A nanobody against shikimate kinase

Our target is shikimate kinase from the Terrabacteria group, an enzyme in the pathway to aromatic amino acids. The site we are looking at is a beta strand with its neighbouring helices and loops.

Here is the target: MRIYLIGMPGSGKSTIGKKLAEKLNVNYIDLDDFIAERNMMFIEDIINQYGEQVFREKETEALMALTDFHGVVATGGGVVTVKKNKAIMDGVKVYLDTPIDTIKVRLENSFQRPLLKQTSLEELYDKRFLKYQDFADIIISNHDTVTACVERILKAIEVK

And here is our starting nanobody: EVQLVESGGGLVQAGGSLRLFCAASGFTYPPLVAAWLRQAPGKRREWVADIFIGGKTNYADSVKDRFTISRDNAKNTVSLQMNSLKPEDTAIYFCARAAEGVIKSLLKLESGYDYWGQGTQVTVSS

This is the structural model for those sequences.
């Protein structure tokens, strides 16, 4: 069983993904961490040095390398921008639909500088929300507690 | 108490138009998907159209280009504009919602929806 979490940056994929993996008693992996490990480079450095297109190629390669992985994969927010990734992600794809205002608050409470990112965040959402919906097998509202969101995912996966 | 109530049904001549409304109460959060399904006499309930929280719409081939689904979050309503009506559109029309979780492969089926209205009759005479 392989379950992919997709959604906006700051949507809670890591928090939800770890709790989901705990409840299912399976492994958890963060795709961006895996990409960084495989390439011995931070993601930002890959993008800055080689550009986004090379990063997307390495992202696709990392997805292909996970075909034997059993567990929960939290993906980067841009994984849906490469059409062929839909078929390569041959597990259950769960879109966490987190309200933009919730994402903004989460980014403000981090070490990041959310004011500039907030403007970019709304534009990014507008560009990607149809792609998240297209990739997804399951769409889950993430507007409440981690426990409630995870329980909705568990229920939907059982039906699937 | 969560409730969906349809209105706007009635009798119309072929080629005419109707607008259906679905009012919702007791929901504290917008639905991920709202939809219209219909049931003709002696037939299974069939999916007609849906609208996702982000505004994406989908239509059954039989109603495409004649029907338009829309939502008004401020009024907490979903509507279905039905133009160029045909006798085969005669049915009870139900509004439905998948409020917090959506299994996409089930959205064309009754089992894809958590909440239902009681239905409104649309009758198209020739």
């Amino acid at each position: 069983m392989r379950i992919y979490l997709i959604g906006m940056p700051g949507s809670g994929k890591s928090t939800i993904g770890k709790k989901l993996a705990e409840k299912l008693n399976v492994n958890y992996i963060d795709l961006d961490d895996f990409i960084a490990e495989r390439n011995m480079m931070f993601i930002e450095d890959i993008i800055n040095q080689y550009g986004e297109q090379v990063f997307r190629e390495k992202e696709t390669e990392a997805l292909m390398a996970l075909t034997d992985f059993h567990g929960v994969v939290a993906t980067g927010g841009g994984v849906v921008t490469v059409k062929k990734n839909k078929a390569i992600m041959d597990g259950v794809k769960v879109y966490l639909d987190t309200p933009i205002d919730t994402i903004k608050v989460r980014l403000e409470n981090s070490f990041q500088r959310p004011l500039l990112k907030q403007t970019s965040l709304e534009e990014l959402y507008d560009k990607r929300f149809l792609k998240y919906q297209d990739f997804a097998d399951i769409i889950i509202s993430n507007h409440d507690t981690v426990t409630a969101c995870v329980e909705r995912i568990l229920k939907a996966i059982e039906v699937k | 108490e969560v409730q969906l109530v349809e209105s706007g049904g009635g009798l119309v001549q072929a080629g005419g138009s109707l607008r259906l409304f679905c009012a919702a109460s007791g929901f504290t959060y917008p639905p991920l998907v709202a939809a219209w399904l219909r049931q003709a006499p002696g037939k299974r309930r069939e999916w007609v159209a849906d609208i996702f929280i982000g505004g994406k719409t989908n239509y059954a081939d039989s109603v495409k280009d004649r029907f338009t689904i829309s939502r008004d979050n401020a009024k907490n309503t979903v509507s279905l504009q039905m133009n160029s009506l045909k006798p085969e559109d005669t049915a009870i029309y139900f509004c439905a919602r998948a409020a917090e979780g959506v299994i996409k492969s089930l959205l064309k089926l009754e089992s894809g929806y958590d909440y239902w209205g009681q239905g409104t009759q649309v009758t198209v005479s020739s």

Every structure and binding outcome you will meet is computed, and none is measured. Residues are numbered sequentially along each chain, without an antibody numbering scheme.

At the outset, the binder's CDR3 loop runs along the strand, with Glu100, Val102 and Lys104 making backbone hydrogen bonds to the target's Ser141, Ile139 and Asp137, respectively. CDR1 and CDR2 add side-chain packing. We compare each candidate with the baseline, meaning the best design so far.

1. We begin in CDR1 with threonine in place of Leu32, and the predicted effect is positive. Leucine rests against the target's Asp97 and Ile139, while threonine keeps only the Ile139 contact. A smaller, more polar side chain may be easier to accommodate beside the charged aspartate. Thr32 joins the baseline.

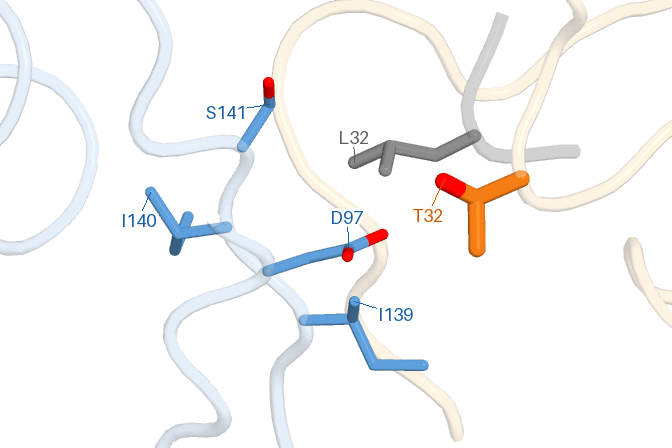
Threonine (new, orange) in place of Leu32 (old, gray), with target residues Asp97, Ile139, Ile140 and Ser141 in blue. These views use one predicted model apiece and draw its polar contacts as dashes; the text follows the consensus of the predictions, so the two can differ.

2. With valine in place of Gly101 in CDR3, computed binding goes up. Glycine only grazes the target's Ile139 and Ile140, whereas valine settles against Ile140 and Arg152. Next door, the binder's Glu100 recovers its starting contacts with the target's Ser141 and His143. Valine plausibly fills spare room and steadies an extended backbone, and we carry it forward.

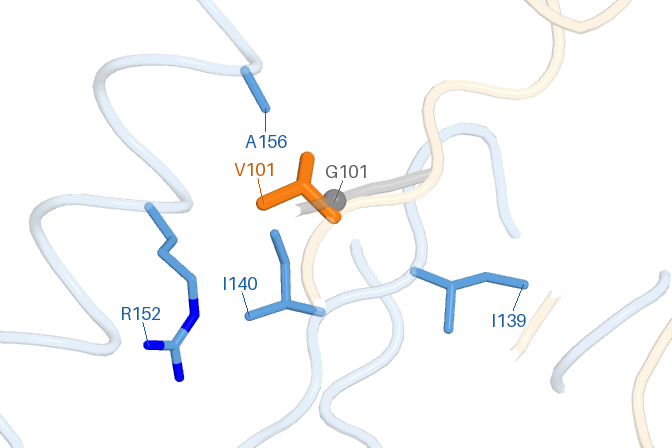
Valine in place of Gly101, with the target's Ile139, Ile140, Arg152 and Ala156.

3. Alanine in place of Gly54, in CDR2, comes out behind in the prediction. Glycine brushes the target's Phe129, Leu130 and Gln133. Alanine packs against Phe129, and the binder's Glu100 gains a salt bridge to the target's Arg152. These gains don't explain the loss; perhaps the loop needs glycine's backbone freedom. We keep Gly54.

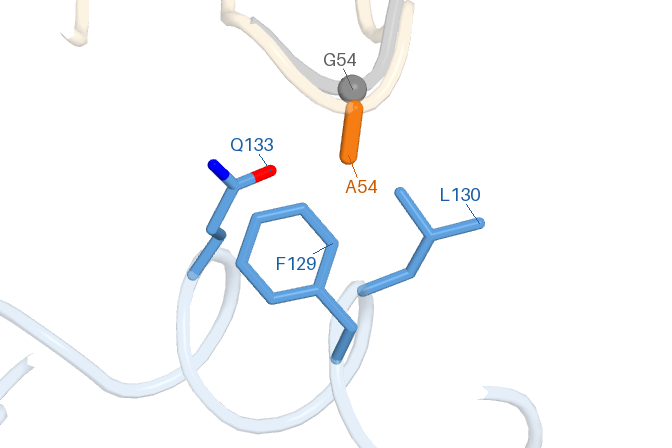
Alanine in place of Gly54, beside the target's Phe129, Leu130 and Gln133.

4. Now take methionine in place of Ile103 in CDR3: computed binding goes down sharply. Both side chains lie against Ala156 and Val159 on a target helix, so the contact partners offer no explanation. Compact, branched isoleucine may fit this patch better than a long, flexible chain. Ile103 stays.

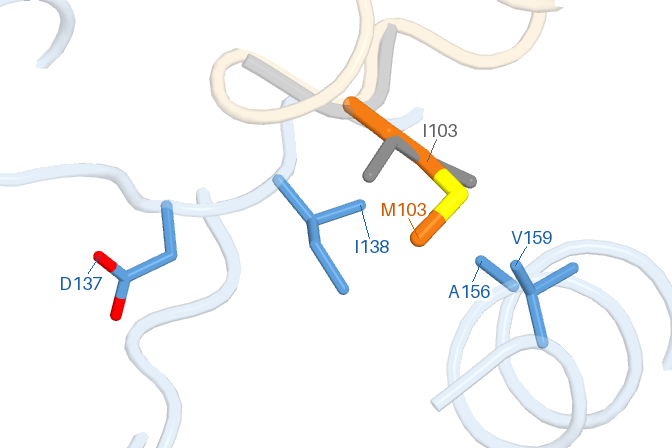
Methionine in place of Ile103, with the target's Asp137, Ile138, Ala156 and Val159.

5. For asparagine in place of Gly54 in CDR2, the predicted effect is negative. Like alanine, it turns glycine's light touch into packing against the target's Phe129. A nonpolar and a polar replacement both lose ground, which suggests that this spot does better without a side chain. The baseline is unchanged.

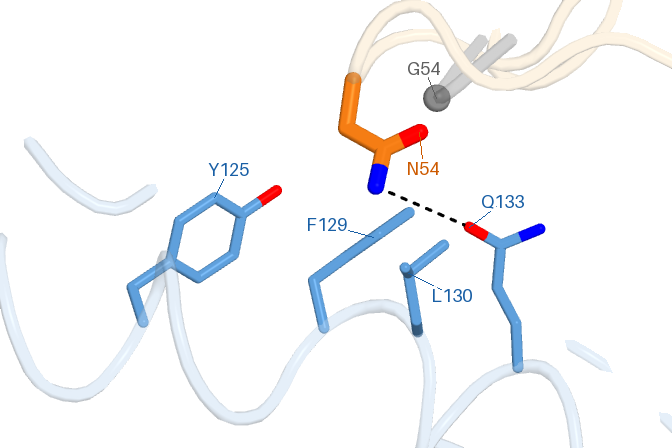
Asparagine in place of Gly54, near the target's Tyr125, Phe129, Leu130 and Gln133.

6. Put threonine in place of Tyr29 in CDR1, and the candidate comes out behind in the prediction. Tyrosine leans on the target's His143, while threonine, probably too short to reach, makes no lasting contact. A salt bridge appears between the binder's Glu100 and the target's Arg152, but apparently does not compensate. We retain tyrosine.

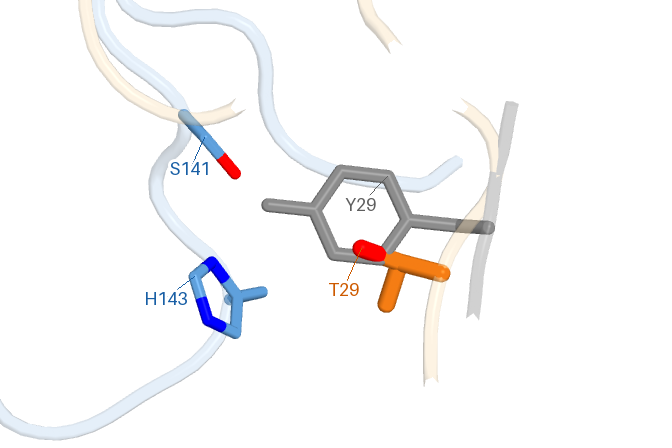
Threonine in place of Tyr29, with the target's Ser141 and His143.

7. Leucine in place of Val102, in CDR3, has a strongly negative predicted effect. The backbone hydrogen bond to the target's Ile139 survives, and leucine even adds packing on that residue, so the contacts leave the drop unexplained. One possibility is that valine, branched close to the backbone, better supports a strand-like shape. Val102 remains.

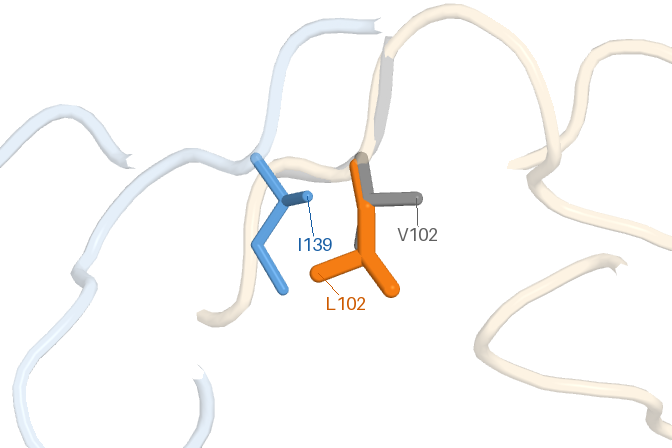
Leucine in place of Val102, next to the target's Ile139.

8. With glutamate in place of Thr28 in CDR1, computed binding stays about level. Neither residue holds a steady contact with the target, which probably explains why the added charge matters so little. Elsewhere, the binder's Lys104 picks up packing against the target's Ala136, to no clear benefit. The baseline keeps threonine.

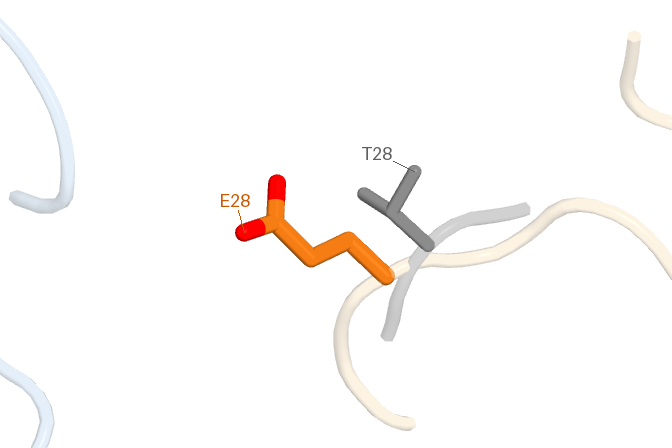
Glutamate in place of Thr28, with no target residue near enough to be drawn.

9. Next is phenylalanine in place of Tyr29 in CDR1, and computed binding goes down. Only a hydroxyl is removed, yet the ring leaves the target's His143 and the nanobody shifts. The binder's Pro31 now meets His143, and its Phe52 meets the target's Tyr95 and Asp97. Meanwhile in CDR3, Ile103 comes off the target's Ala156 and Val159, and Lys104 loses its hydrogen bond to the target's Gln133. The hydroxyl may help set the overall placement, and Tyr29 stays.

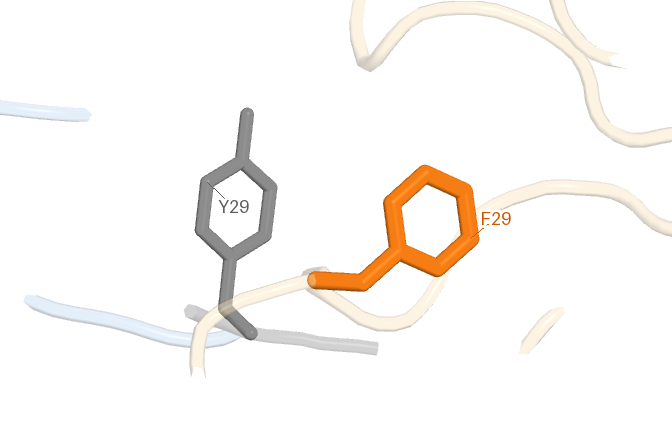
Phenylalanine in place of Tyr29, with the old binder laid onto the new pose and no target residue close enough to draw.

10. Glycine in place of Glu100, in CDR3, falls behind in the prediction. The backbone bond to the target's Ser141 persists, and glycine's backbone also bonds to the target's Arg152, but packing against His143 disappears. Losing that contact, along with a negative charge near the arginine, is a plausible cost. We stay with glutamate.

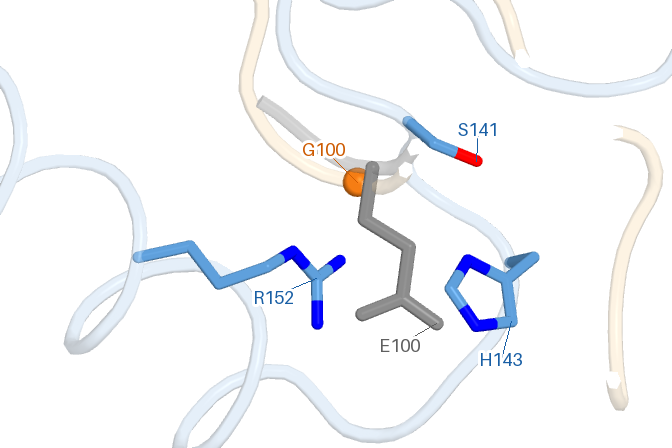
Glycine in place of Glu100, with the target's Ser141, His143 and Arg152.

11. When we have proline in place of Leu106 in CDR3, the predicted effect is negative, and large. Leucine only skims the target's Val159, yet with proline the nanobody cannot be placed reliably, so we have no new contacts to interpret. Proline restricts the backbone and removes an amide hydrogen, which could distort the loop. The mutation is dropped.

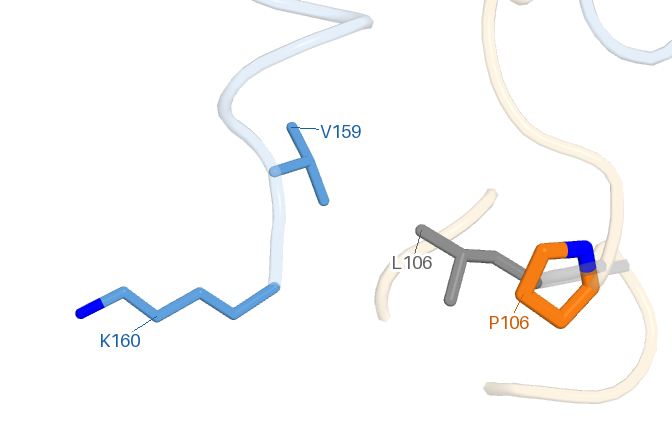
Proline in place of Leu106, laid onto the earlier design's pose, with the target's Val159 and Lys160.

12. The candidate with tryptophan in place of Val102 in CDR3 comes out far behind in the prediction. It keeps the backbone bond to the target's Ile139 and adds packing on Ile138 and Ile139. However, the binder's Lys104 loses its bond to the target's Gln133 and sits near the target's Lys86, another positive charge. Taken with leucine, this suggests that larger side chains without valine's branching suit this position poorly. We keep valine.

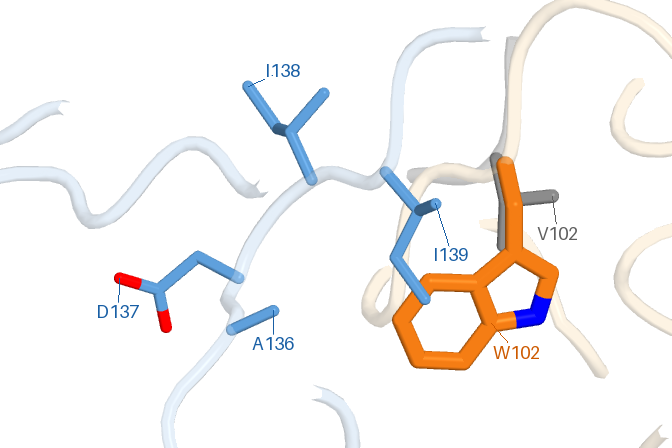
Tryptophan in place of Val102, alongside the target's Ala136, Asp137, Ile138 and Ile139.

13. Isoleucine in place of Lys104, also in CDR3, sends computed binding down. It preserves the backbone bond and packing with the target's Asp137, and adds contact with Ile139. But lysine also hydrogen-bonds to the target's backbone at Gln133, Asp134 and Ala136, where a helix ends. Exposed carbonyls there suit a positive amine, and losing that match probably outweighs the extra packing. Lys104 is retained.

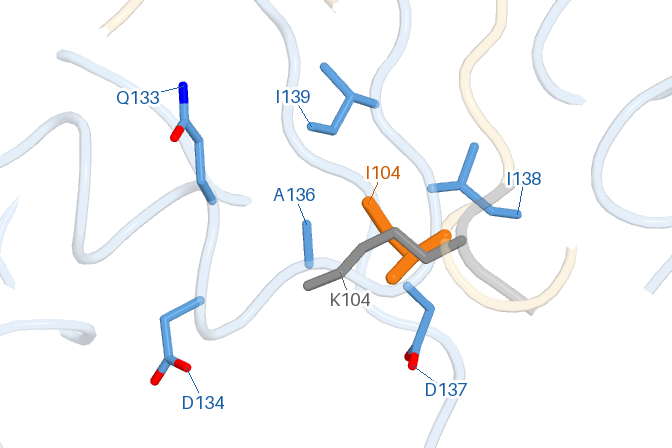
Isoleucine in place of Lys104, with the target's Gln133, Asp134 and Ala136 through Ile139.

14. In CDR2, arginine in place of Ile53 comes out ahead in the prediction. Isoleucine simply rests on the target's Phe129. Arginine keeps that contact while adding a salt bridge to the target's Asp97 and a hydrogen bond to its Tyr125. The binder's Glu100 also gains packing and a salt bridge with the target's Arg152. A polar tip seems to suit the polar groups around Phe129, and Arg53 enters the baseline.

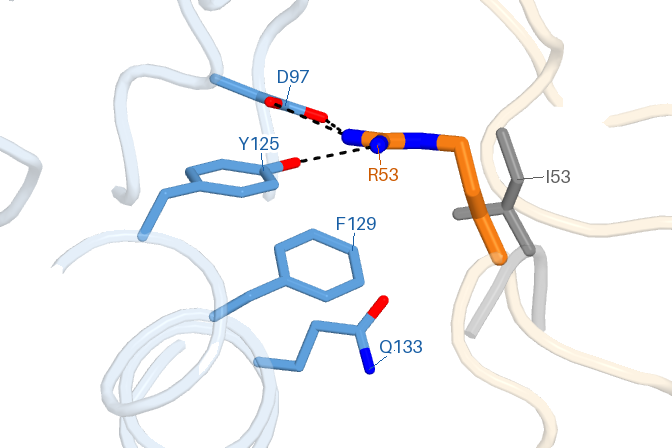
Arginine in place of Ile53, among the target's Asp97, Tyr125, Phe129 and Gln133.

15. For asparagine in place of Arg53 in CDR2, the predicted effect is roughly neutral. The links to the target's Asp97 and Tyr125 go, packing on Phe129 remains, and a hydrogen bond to Gln133 appears. So the salt bridge looks dispensable, provided another polar contact accompanies the packing. The baseline keeps arginine.

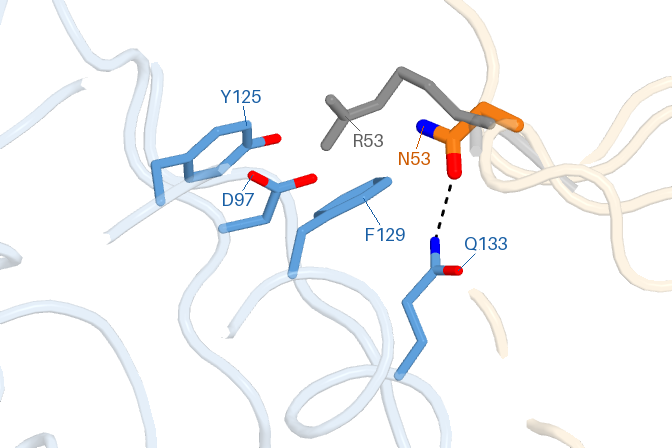
Asparagine in place of Arg53, among the target's Asp97, Tyr125, Phe129 and Gln133.

Our best design, then, is candidate 14, which combines threonine in place of Leu32, valine in place of Gly101 and arginine in place of Ile53. It comes out far ahead of the starting nanobody in the prediction, and its interface is modelled with confidence.

Its sequence is: EVQLVESGGGLVQAGGSLRLFCAASGFTYPPTVAAWLRQAPGKRREWVADIFRGGKTNYADSVKDRFTISRDNAKNTVSLQMNSLKPEDTAIYFCARAAEVVIKSLLKLESGYDYWGQGTQVTVSS

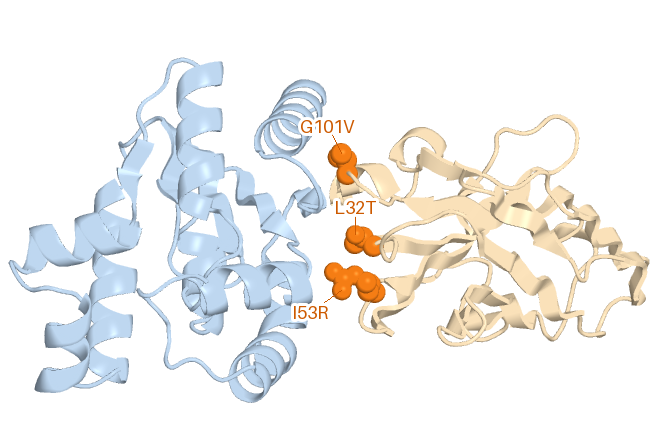
The whole final complex, with the target pale blue, the binder pale orange and side chains that differ from the start as orange spheres.

So what does this target want? The predictions favor a CDR3 that pairs its backbone with the target's Asp137, Ile139 and Ser141. Along that binder loop, they favor glutamate at 100 near the target's His143 and Arg152, compact valines at 101 and 102, isoleucine at 103 against the hydrophobic helix patch, and lysine at 104 to bond with the target's backbone.

In the binder's other loops, the predictions favor tyrosine at 29 against the target's His143, a small residue such as threonine at 32, and glycine at 54. Position 53 does well with a polar side chain that can both lie on the target's Phe129 and hydrogen-bond nearby.

The mutations to avoid most, by these predictions, are bulkier residues at binder position 102, methionine at 103 and proline at 106. And be wary of extra packing for its own sake: at binder positions 54, 102 and 104, it appears while computed binding goes down.